# Reshaping a nanobody against a diguanylate cyclase

A phenylalanine sits on one strand of this diguanylate cyclase from Enterobacterales, surrounded by mostly hydrophobic neighbours and a little negative charge. That patch was the target for a nanobody, which a script altered a few swaps at a time. All structures and outcomes here were computed rather than measured, and real binding may differ.

Target sequence: MKDNSACSSSALLFLDGDNFKYINDTWGHAAGELVLIEVAKRLAEFAGNRYQTYRLGGDEFAMVLYGVHSEYEVQRICAALSQLFNRPFELHNGQRITISLSIVFALT

Starting nanobody: QVQLVESGGGLVQAGGSLRLSCAASGFTLRYNVVGWYRQAPGKEREFVAAIRVVFGRTYYADSVKGRFTISRDNAKNTVYLQMNSLKPEDTAVYYCAVGGFGGGYSESDYDYWGQGTQVTVSS

Folding the sequences together gives this model.
């Protein structure tokens, strides 16, 4: 079944941190903000010139995917996005933190 | 042109309920954040609630959690604020505001504002 909105070739992603409160509680709010800056950088690097990224506030982010043609393709992109965060983030004090993101999407 | 019309305000006794509506014309709300703000006389306008319409994701000020519920009806292109257990402190002009998909929840993130609807809660 072909959806006319799927032919418009874009998808909207909403991303939020699963463990951001724990990071703030354990390492302090200044460390938490540095983690979010690193999240934003990795999302922007992944997006390149192809996708648009947004920091919405707190630990919430959004991305607009252009040039996507199926739910299947979007799910693969979401999996790739999740894998960006398997590499730990290093704080100024040398501590290493892993953050995970929950991702939901909608086709336009 | 984009237009937002609030409705549903009025006078209600403390403990009562009202449902506010924010109806949009000239565009579909699906890809927007819709927020409710309120301003009492002599006070700064304050955040009440917001919804990311496409995802149904909702946000509330601490002062209204558990009493107010923001919701959407995509078929009617309308966002609602159900206000229960109203208190005199809830007396204010309530404004609906619309921002883009990439916007946050600060007043500066909203592009369009309604003209407001008065809510008065008597003791």
């Amino acid at each position: 079944m072909k959806d006319n909105s799927a032919c418009s070739s874009s998808a909207l992603l909403f991303l939020d941190g699963d463990n951001f409160k724990y990071i703030n509680d354990t390492w302090g709010h200044a460390a938490g903000e540095l983690v979010l800056i690193e999240v934003a950088k990795r999302l922007a690097e992944f997006a390149g010139n192809r996708y648009q990224t947004y920091r919405l506030g707190g630990d919430e982010f959004a991305m607009v995917l252009y040039g996507v043609h199926s739910e299947y393709e979007v799910q693969r992109i979401c999996a790739a996005l999740s894998q960006l965060f398997n590499r730990p983030f290093e704080l100024h004090n040398g501590q290493r933190i892993t953050i995970s993101l929950s991702i939901v999407f909608a086709l336009t | 042109q984009v237009q937002l019309v609030e409705s549903g305000g009025g006078l209600v006794q403390a403990g009562g309920s009202l449902r506010l509506s924010c109806a949009a014309s000239g565009f579909t709300l699906r890809y927007n954040v819709v927020g409710w703000y309120r301003q009492a006389p002599g006070k700064e306008r304050e955040f009440v609630a917001a919804i990311r319409v496409v995802f149904g994701r909702t946000y509330y000020a601490d002062s209204v959690k558990g009493r107010f519920t923001i919701s959407r009806d995509n078929a009617k292109n309308t966002v609602y604020l159900q206000m229960n257990s109203l208190k005199p402190e809830d007396t204010a002009v309530y404004y609906c505001a619309v921002g883009g998909f990439g916007g946050g929840y600060s007043e500066s993130d909203y592009d369009y504002w309604g003209q407001g609807t008065q809510v008065t809660v008597s003791s």

Numbering runs sequentially along each chain rather than following an antibody scheme.

The target's phenylalanine, F14, met R52, F55 and R57 of the binder's CDR2 loop. Binder R57 also formed salt bridges with target D16 and E60, while binder Y59 and Y105 hydrogen-bonded to E60. In CDR1, R30 bonded to the backbone of target L107, and Y31 lay against target L12 and T108. In CDR3, F101 covered target L12, A62 and V64.

## Y to R at position 31, R to A at 52, Y to D at 59

The sequence containing these swaps was predicted to bind far more loosely than the starting design. It had no reliable pose, but shortening binder R52 probably uncovered target F14 and L56, and D59 would have put a negative charge beside target E60.

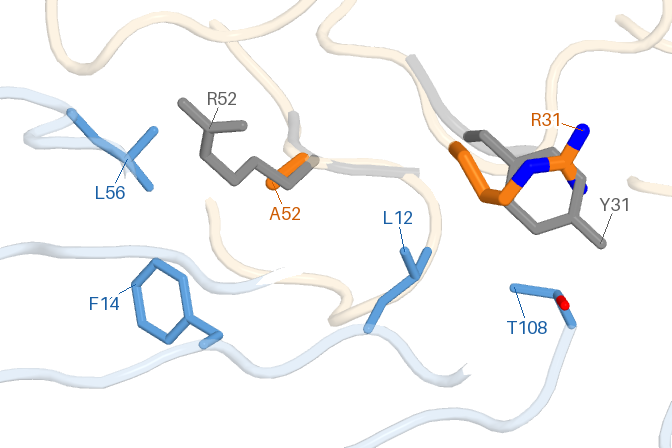
Swaps to R31 and A52 overlaid on the earlier pose, with old side chains gray, new ones orange and target L12, F14, L56 and T108 blue. Dashes in these pictures mark polar contacts in a single prediction; only those that persist from model to model count as bonds in the text.

## R to N at position 30, R to M at 52, F to Q at 101

Relative to the start, predicted binding deteriorated sharply, and the candidate could not be placed with confidence. Polar glutamine was plausibly a poor substitute for binder F101 against the target's oily L12, A62 and V64.

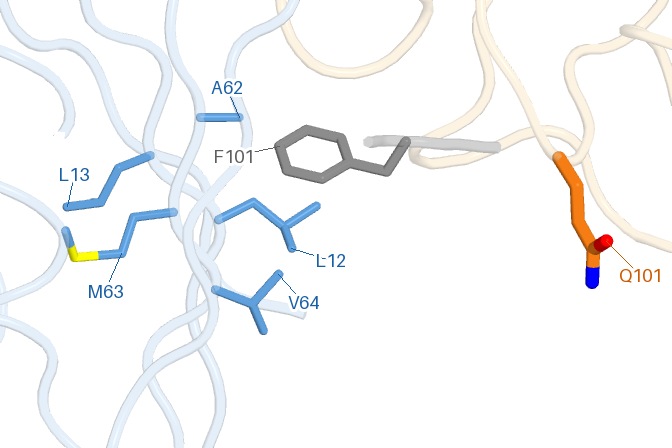
F to Q at 101, overlaid on the earlier pose near target L12, A62 and V64.

## Y to L at position 31, V to I at 33, G to F at 102

This candidate's affinity was estimated to be higher than that of the starting design. Binder G102 had only grazed target Y54 and L56, whereas F102 pressed against both, plus L12, A62 and V64. Covering that hydrophobic surface probably helped, although the swaps were not tested separately.

Binder L31 kept target T108 but lost L12, and I33, like the valine before it, made no lasting contact. Binder F101 gave up target A62 and V64, and R52 left target F14. All three swaps were carried forward.

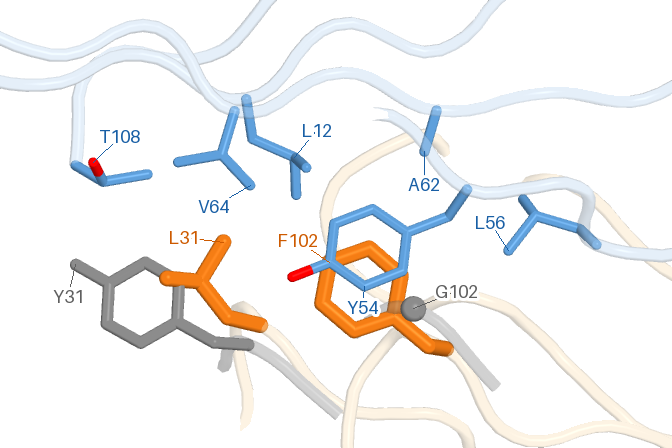
Swaps to F102 and L31 beside target L12, Y54, L56, A62, V64 and T108.

## R to Y at position 30, F to I at 101, F to I at 102

The sequence containing Y30, I101 and I102 was predicted to bind much more loosely than the best design so far. No dependable pose emerged. The branched isoleucines may have lacked the reach of the two rings that had shared target L12.

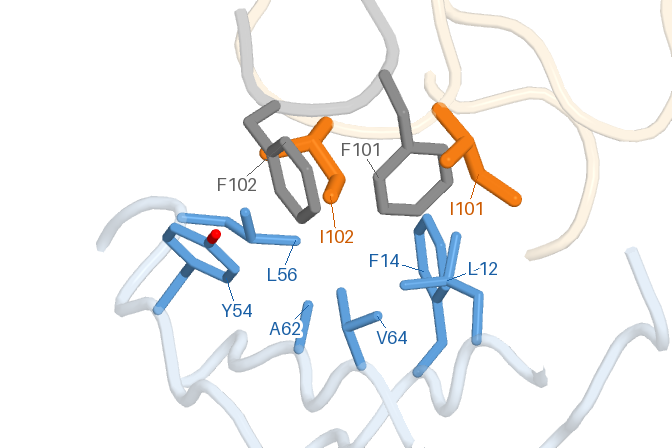
F to I at 101 and 102, near target L12, F14, Y54 and L56.

## N to G at position 32, I to R at 33, F to V at 102

Against the best design so far, modelled binding deteriorated. Binder V102 reached only target Y54. Binder R52 regained target F14 and F101 regained target A62, apparently without making up the loss. Positions 32 and 33 had no stable contacts before or after, so contacts could not explain their part.

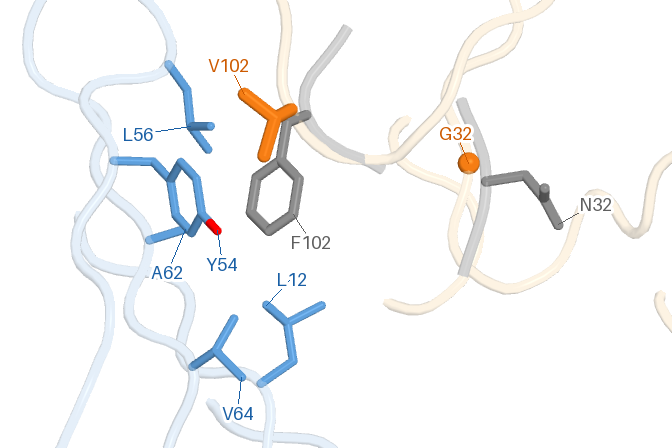
Swaps to V102 and G32, with target L12, Y54, L56, A62 and V64.

## R to F at position 30, R to H at 57, F to M at 102

Affinity was estimated to be far below that of the best design so far, with no trustworthy pose. Binder F30 had no side-chain hydrogen bond to offer target L107, and the short, mostly neutral H57 was unlikely to preserve arginine's salt bridges.

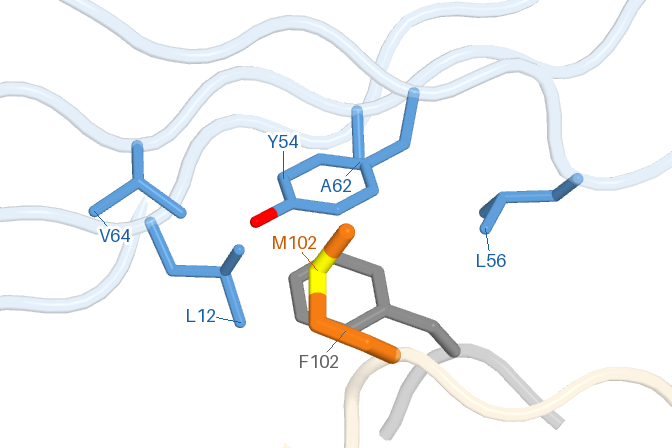
F to M at 102, overlaid on the earlier pose near target L12, Y54 and L56.

## L to F at position 31, Y to I at 59, F to L at 101

The sequence with these swaps was expected to bind far more loosely. Its placement was uncertain, but isoleucine lacks the hydroxyl that binder Y59 had offered target E60, and L101 had less surface to lay against target L12.

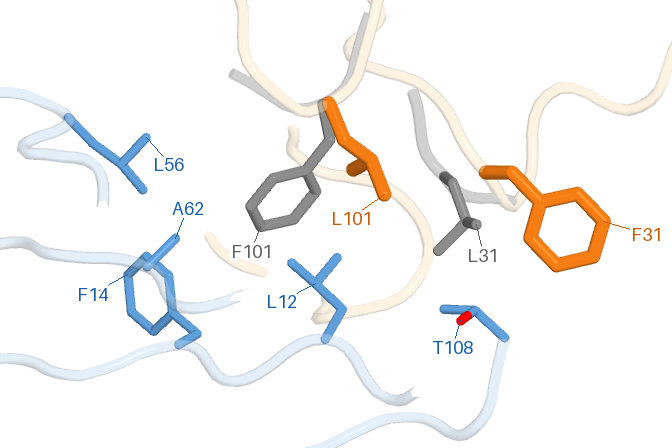
Swaps to L101 and F31, overlaid on the earlier pose near target L12, F14 and T108.

## R to G at position 30, R to H at 52, F to Y at 102

Predicted binding fell steeply from the best design so far, leaving no clear pose. Glycine removed the binder's side chain beside target L107, and Y102 may have pushed a hydroxyl into the target's hydrophobic patch.

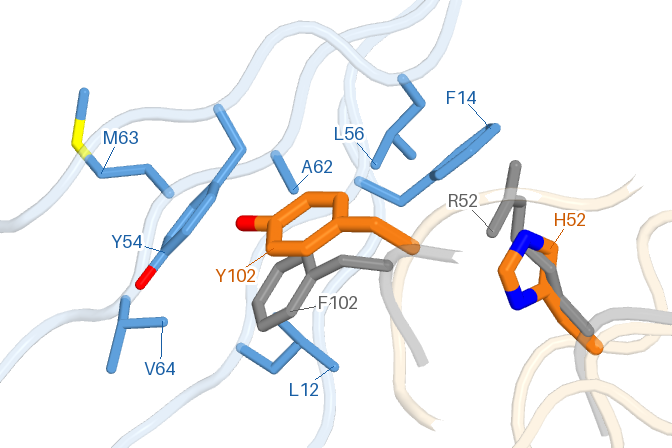
Swaps to Y102 and H52, overlaid on the earlier pose near target F14, Y54 and L56.

## R to D at position 30, F to L at 55, F to M at 102

This candidate's estimated affinity was much lower, and its pose was unreliable. Binder F55 had spanned target L12, F14, V104, F105 and A106, probably too wide an area for leucine. D30 also reversed the binder's charge near the target backbone.

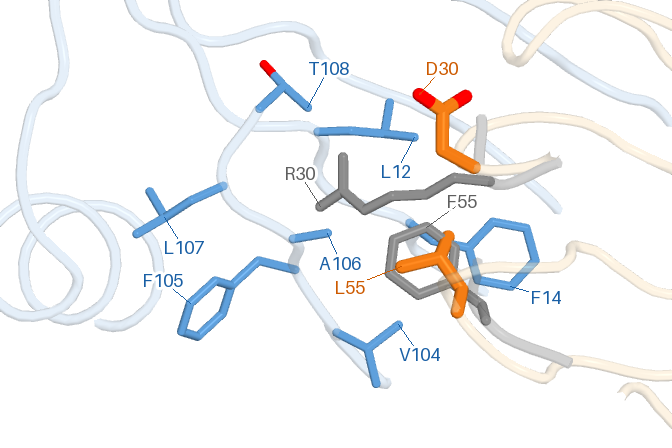
Swaps to L55 and D30, near target F14, V104, F105 and L107.

## R to P at position 52, R to H at 57, F to L at 102

The sequence containing P52, H57 and L102 was predicted to bind far more loosely. With no convincing pose, one possibility was that proline distorted CDR2, where R52 had rested on target L56.

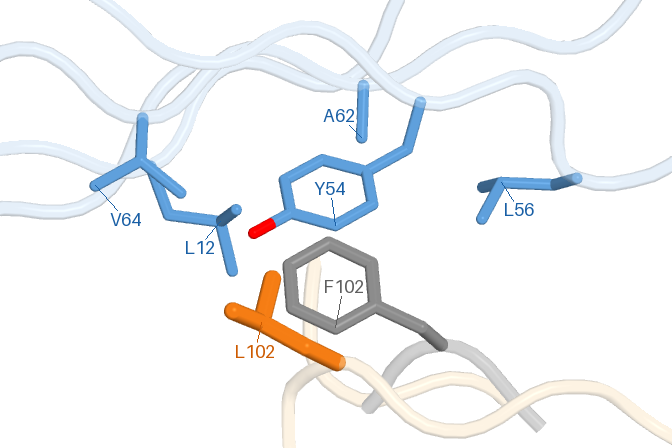
F to L at 102, overlaid on the earlier pose near target L12, Y54 and L56.

## R to H at position 30, L to D at 31, Y to H at 59

Computed binding deteriorated greatly, and the pose was unresolved. Aspartate put a charge where binder L31 had leaned on target T108, and the histidines may have been too short to keep the hydrogen bonds to target L107 and E60.

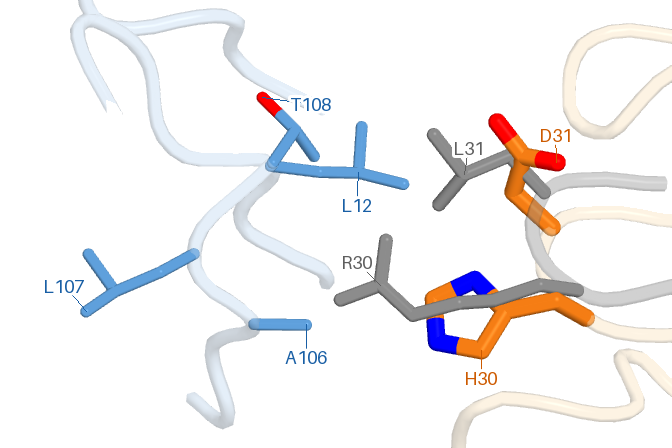
Swaps to D31 and H30, near target L12, A106, L107 and T108.

## V to L at position 54, F to Y at 101, F to Y at 102

Affinity was estimated to be far lower than that of the best design so far, again without a secure pose. Binder V54 had merely brushed target A106. The two new hydroxyls may have been costly to bury around target L12.

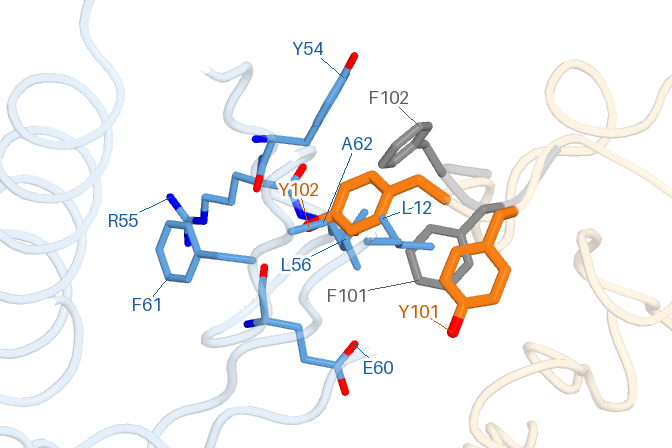
F to Y at 101 and 102, overlaid on the earlier pose near target L12, Y54 and L56.

## R to L at position 57, F to L at 102, Y to F at 105

The sequence containing L57, L102 and F105 was predicted to bind more tightly than the best design so far. Binder L57 stayed against target F14 but lost the salt bridges to D16 and E60. Binder L102 touched only target Y54, while F101 gained target F14. Binder Y105 had already lost its initial hydrogen bond, and its replacement made no lasting contact either.

A more hydrophobic cover over target F14 may have helped, since exposed salt bridges often contribute little. With so many contacts lost, however, the pose did not fully explain the gain. All three swaps were carried forward.

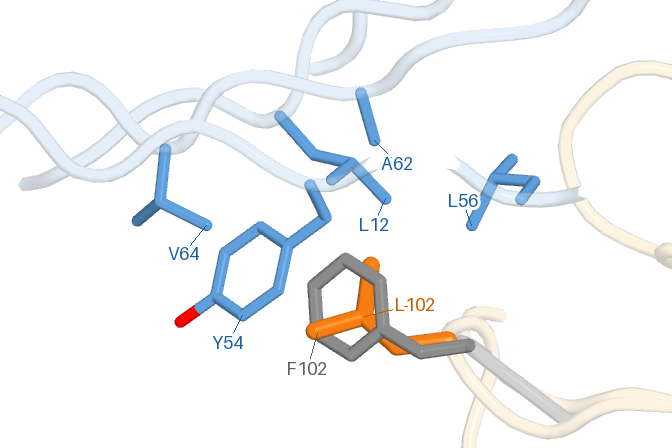
F to L at 102, with target L12, Y54, L56, A62 and V64.

## R to T at position 30, F to Y at 55, L to V at 57

Relative to this new design, predicted binding dropped sharply, and no firm pose emerged. Binder T30 and V57 may have fallen short of target L107 and F14, while Y55 brought a hydroxyl into largely nonpolar surroundings.

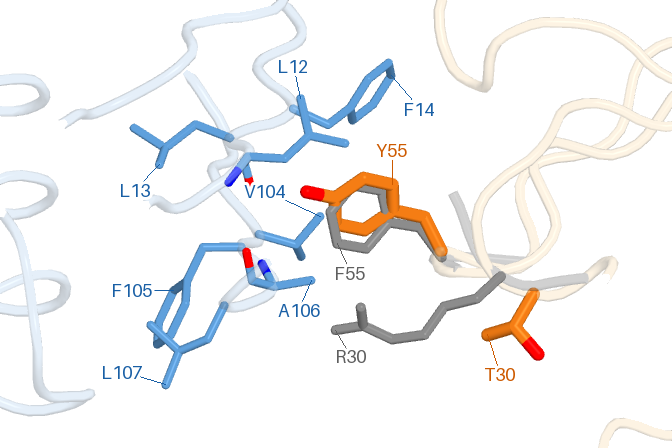
Swaps to Y55 and T30, overlaid on the earlier pose near target F14, V104 and L107.

## R to K at position 30, L to P at 57, L to N at 102

This candidate's affinity was estimated to be much lower, and its placement was doubtful. Lysine preserved the positive charge, but proline could have strained CDR2, and asparagine offered target Y54 a polar neighbour in place of an oily one.

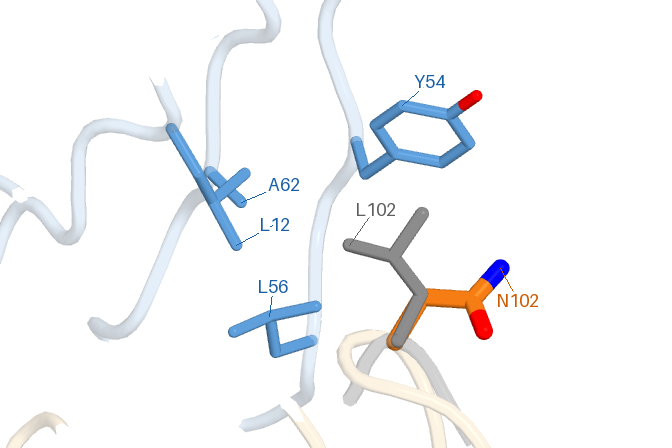
L to N at 102, near target L12, Y54, L56 and A62.

## R to V at position 30, L to Y at 31, L to I at 102

The sequence carrying these swaps was expected to bind far more loosely, with no reliable pose. Binder Y31 restored the starting residue, but the side chain of V30 could not hydrogen-bond to target L107, and I102 may have fitted target Y54 less well.

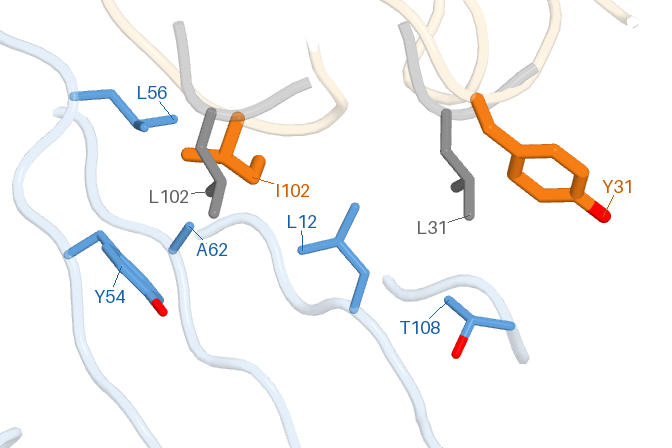
Swaps to I102 and Y31, overlaid on the earlier pose near target L12, Y54 and T108.

## R to Y at position 30, F to Y at 55, L to Y at 102

Modelled binding deteriorated severely, and the nanobody could not be positioned confidently. The tyrosines may have disrupted the bond to target L107 and crowded the packing at target F14 and Y54.

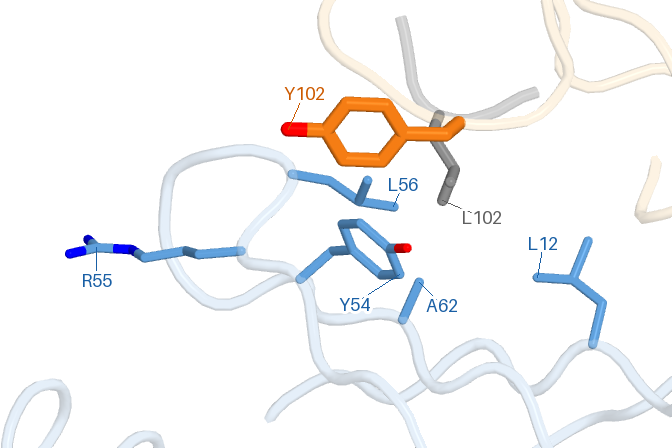
L to Y at 102, overlaid on the earlier pose near target Y54, R55 and L56.

## L to F at position 31, L to R at 57, F to L at 101

Estimated affinity was far below that of the best design so far. Binder R57 recovered its salt bridges, F31 added target L12, and L102 added target L56. However, binder L101 lost target F14 and scarcely reached L12, R30 lost its bond to target L107, and F55 slipped off target A106. The restored charge pairs apparently could not offset those losses.

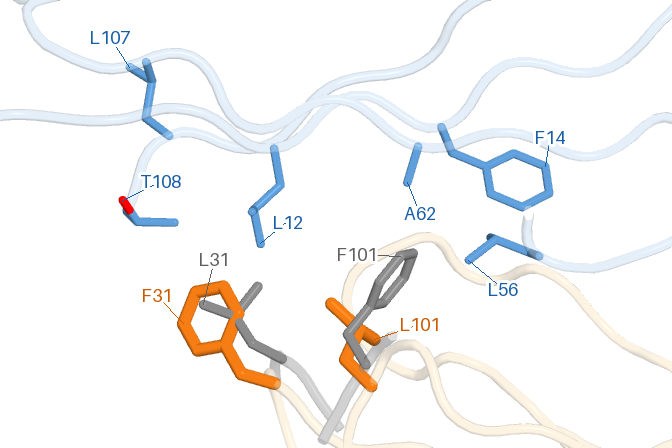
Swaps to F31 and L101, with target L12, F14, L107 and T108.

## L to M at position 57, Y to M at 59, L to Y at 102

The sequence containing M57, M59 and Y102 was predicted to bind much more loosely. Its pose was uncertain, but binder M59 probably forfeited the hydrogen bond to target E60, and Y102 may have sat poorly beside target Y54.

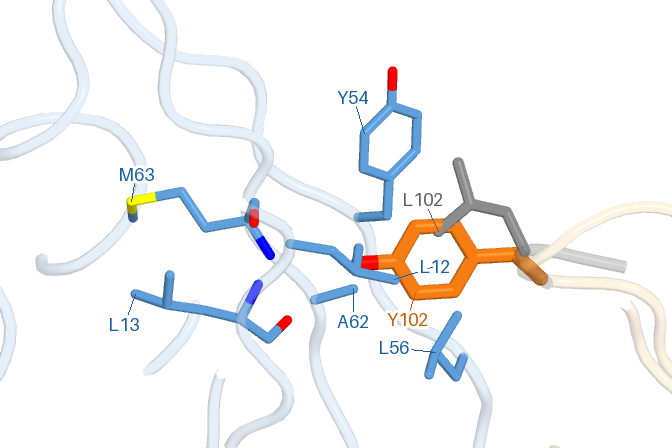
L to Y at 102, overlaid on the earlier pose near target L12, Y54 and L56.

## The final design

The best design overall came from the candidate that introduced L57, L102 and F105 on top of the earlier L31 and I33. Its predicted binding was far better than that of the start, and its interface was modelled with confidence.

Final nanobody: QVQLVESGGGLVQAGGSLRLSCAASGFTLRLNIVGWYRQAPGKEREFVAAIRVVFGLTYYADSVKGRFTISRDNAKNTVYLQMNSLKPEDTAVYYCAVGGFLGGFSESDYDYWGQGTQVTVSS

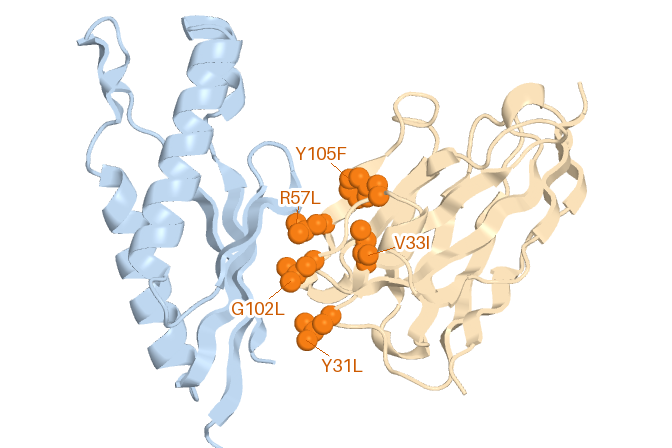
The final complex, with the target pale blue, the binder pale orange and side chains that differ from the start as orange spheres.

## What this target wants from a binder

The predictions favored hydrophobic cover over the target's strands. Binder F55 and F101 laid aromatic rings on target L12 and F14, while leucines at 31, 57 and 102 met target T108, F14 and Y54 respectively. The binder's long R52 rested on target L56. Two hydrogen bonds completed the interface, from binder R30 to the backbone of target L107 and from binder Y59 to target E60. The salt bridges from position 57 were dispensable, and both phenylalanine and leucine at 102 appeared in improved designs.

Every candidate that replaced binder R30, R52, F55, Y59 or F101 was predicted to bind far worse, although swaps always came in threes and none could be blamed alone. The predictions therefore favored keeping those five side chains, avoiding proline in CDR2, and keeping polar groups, even a tyrosine hydroxyl, away from positions 55, 101 and 102.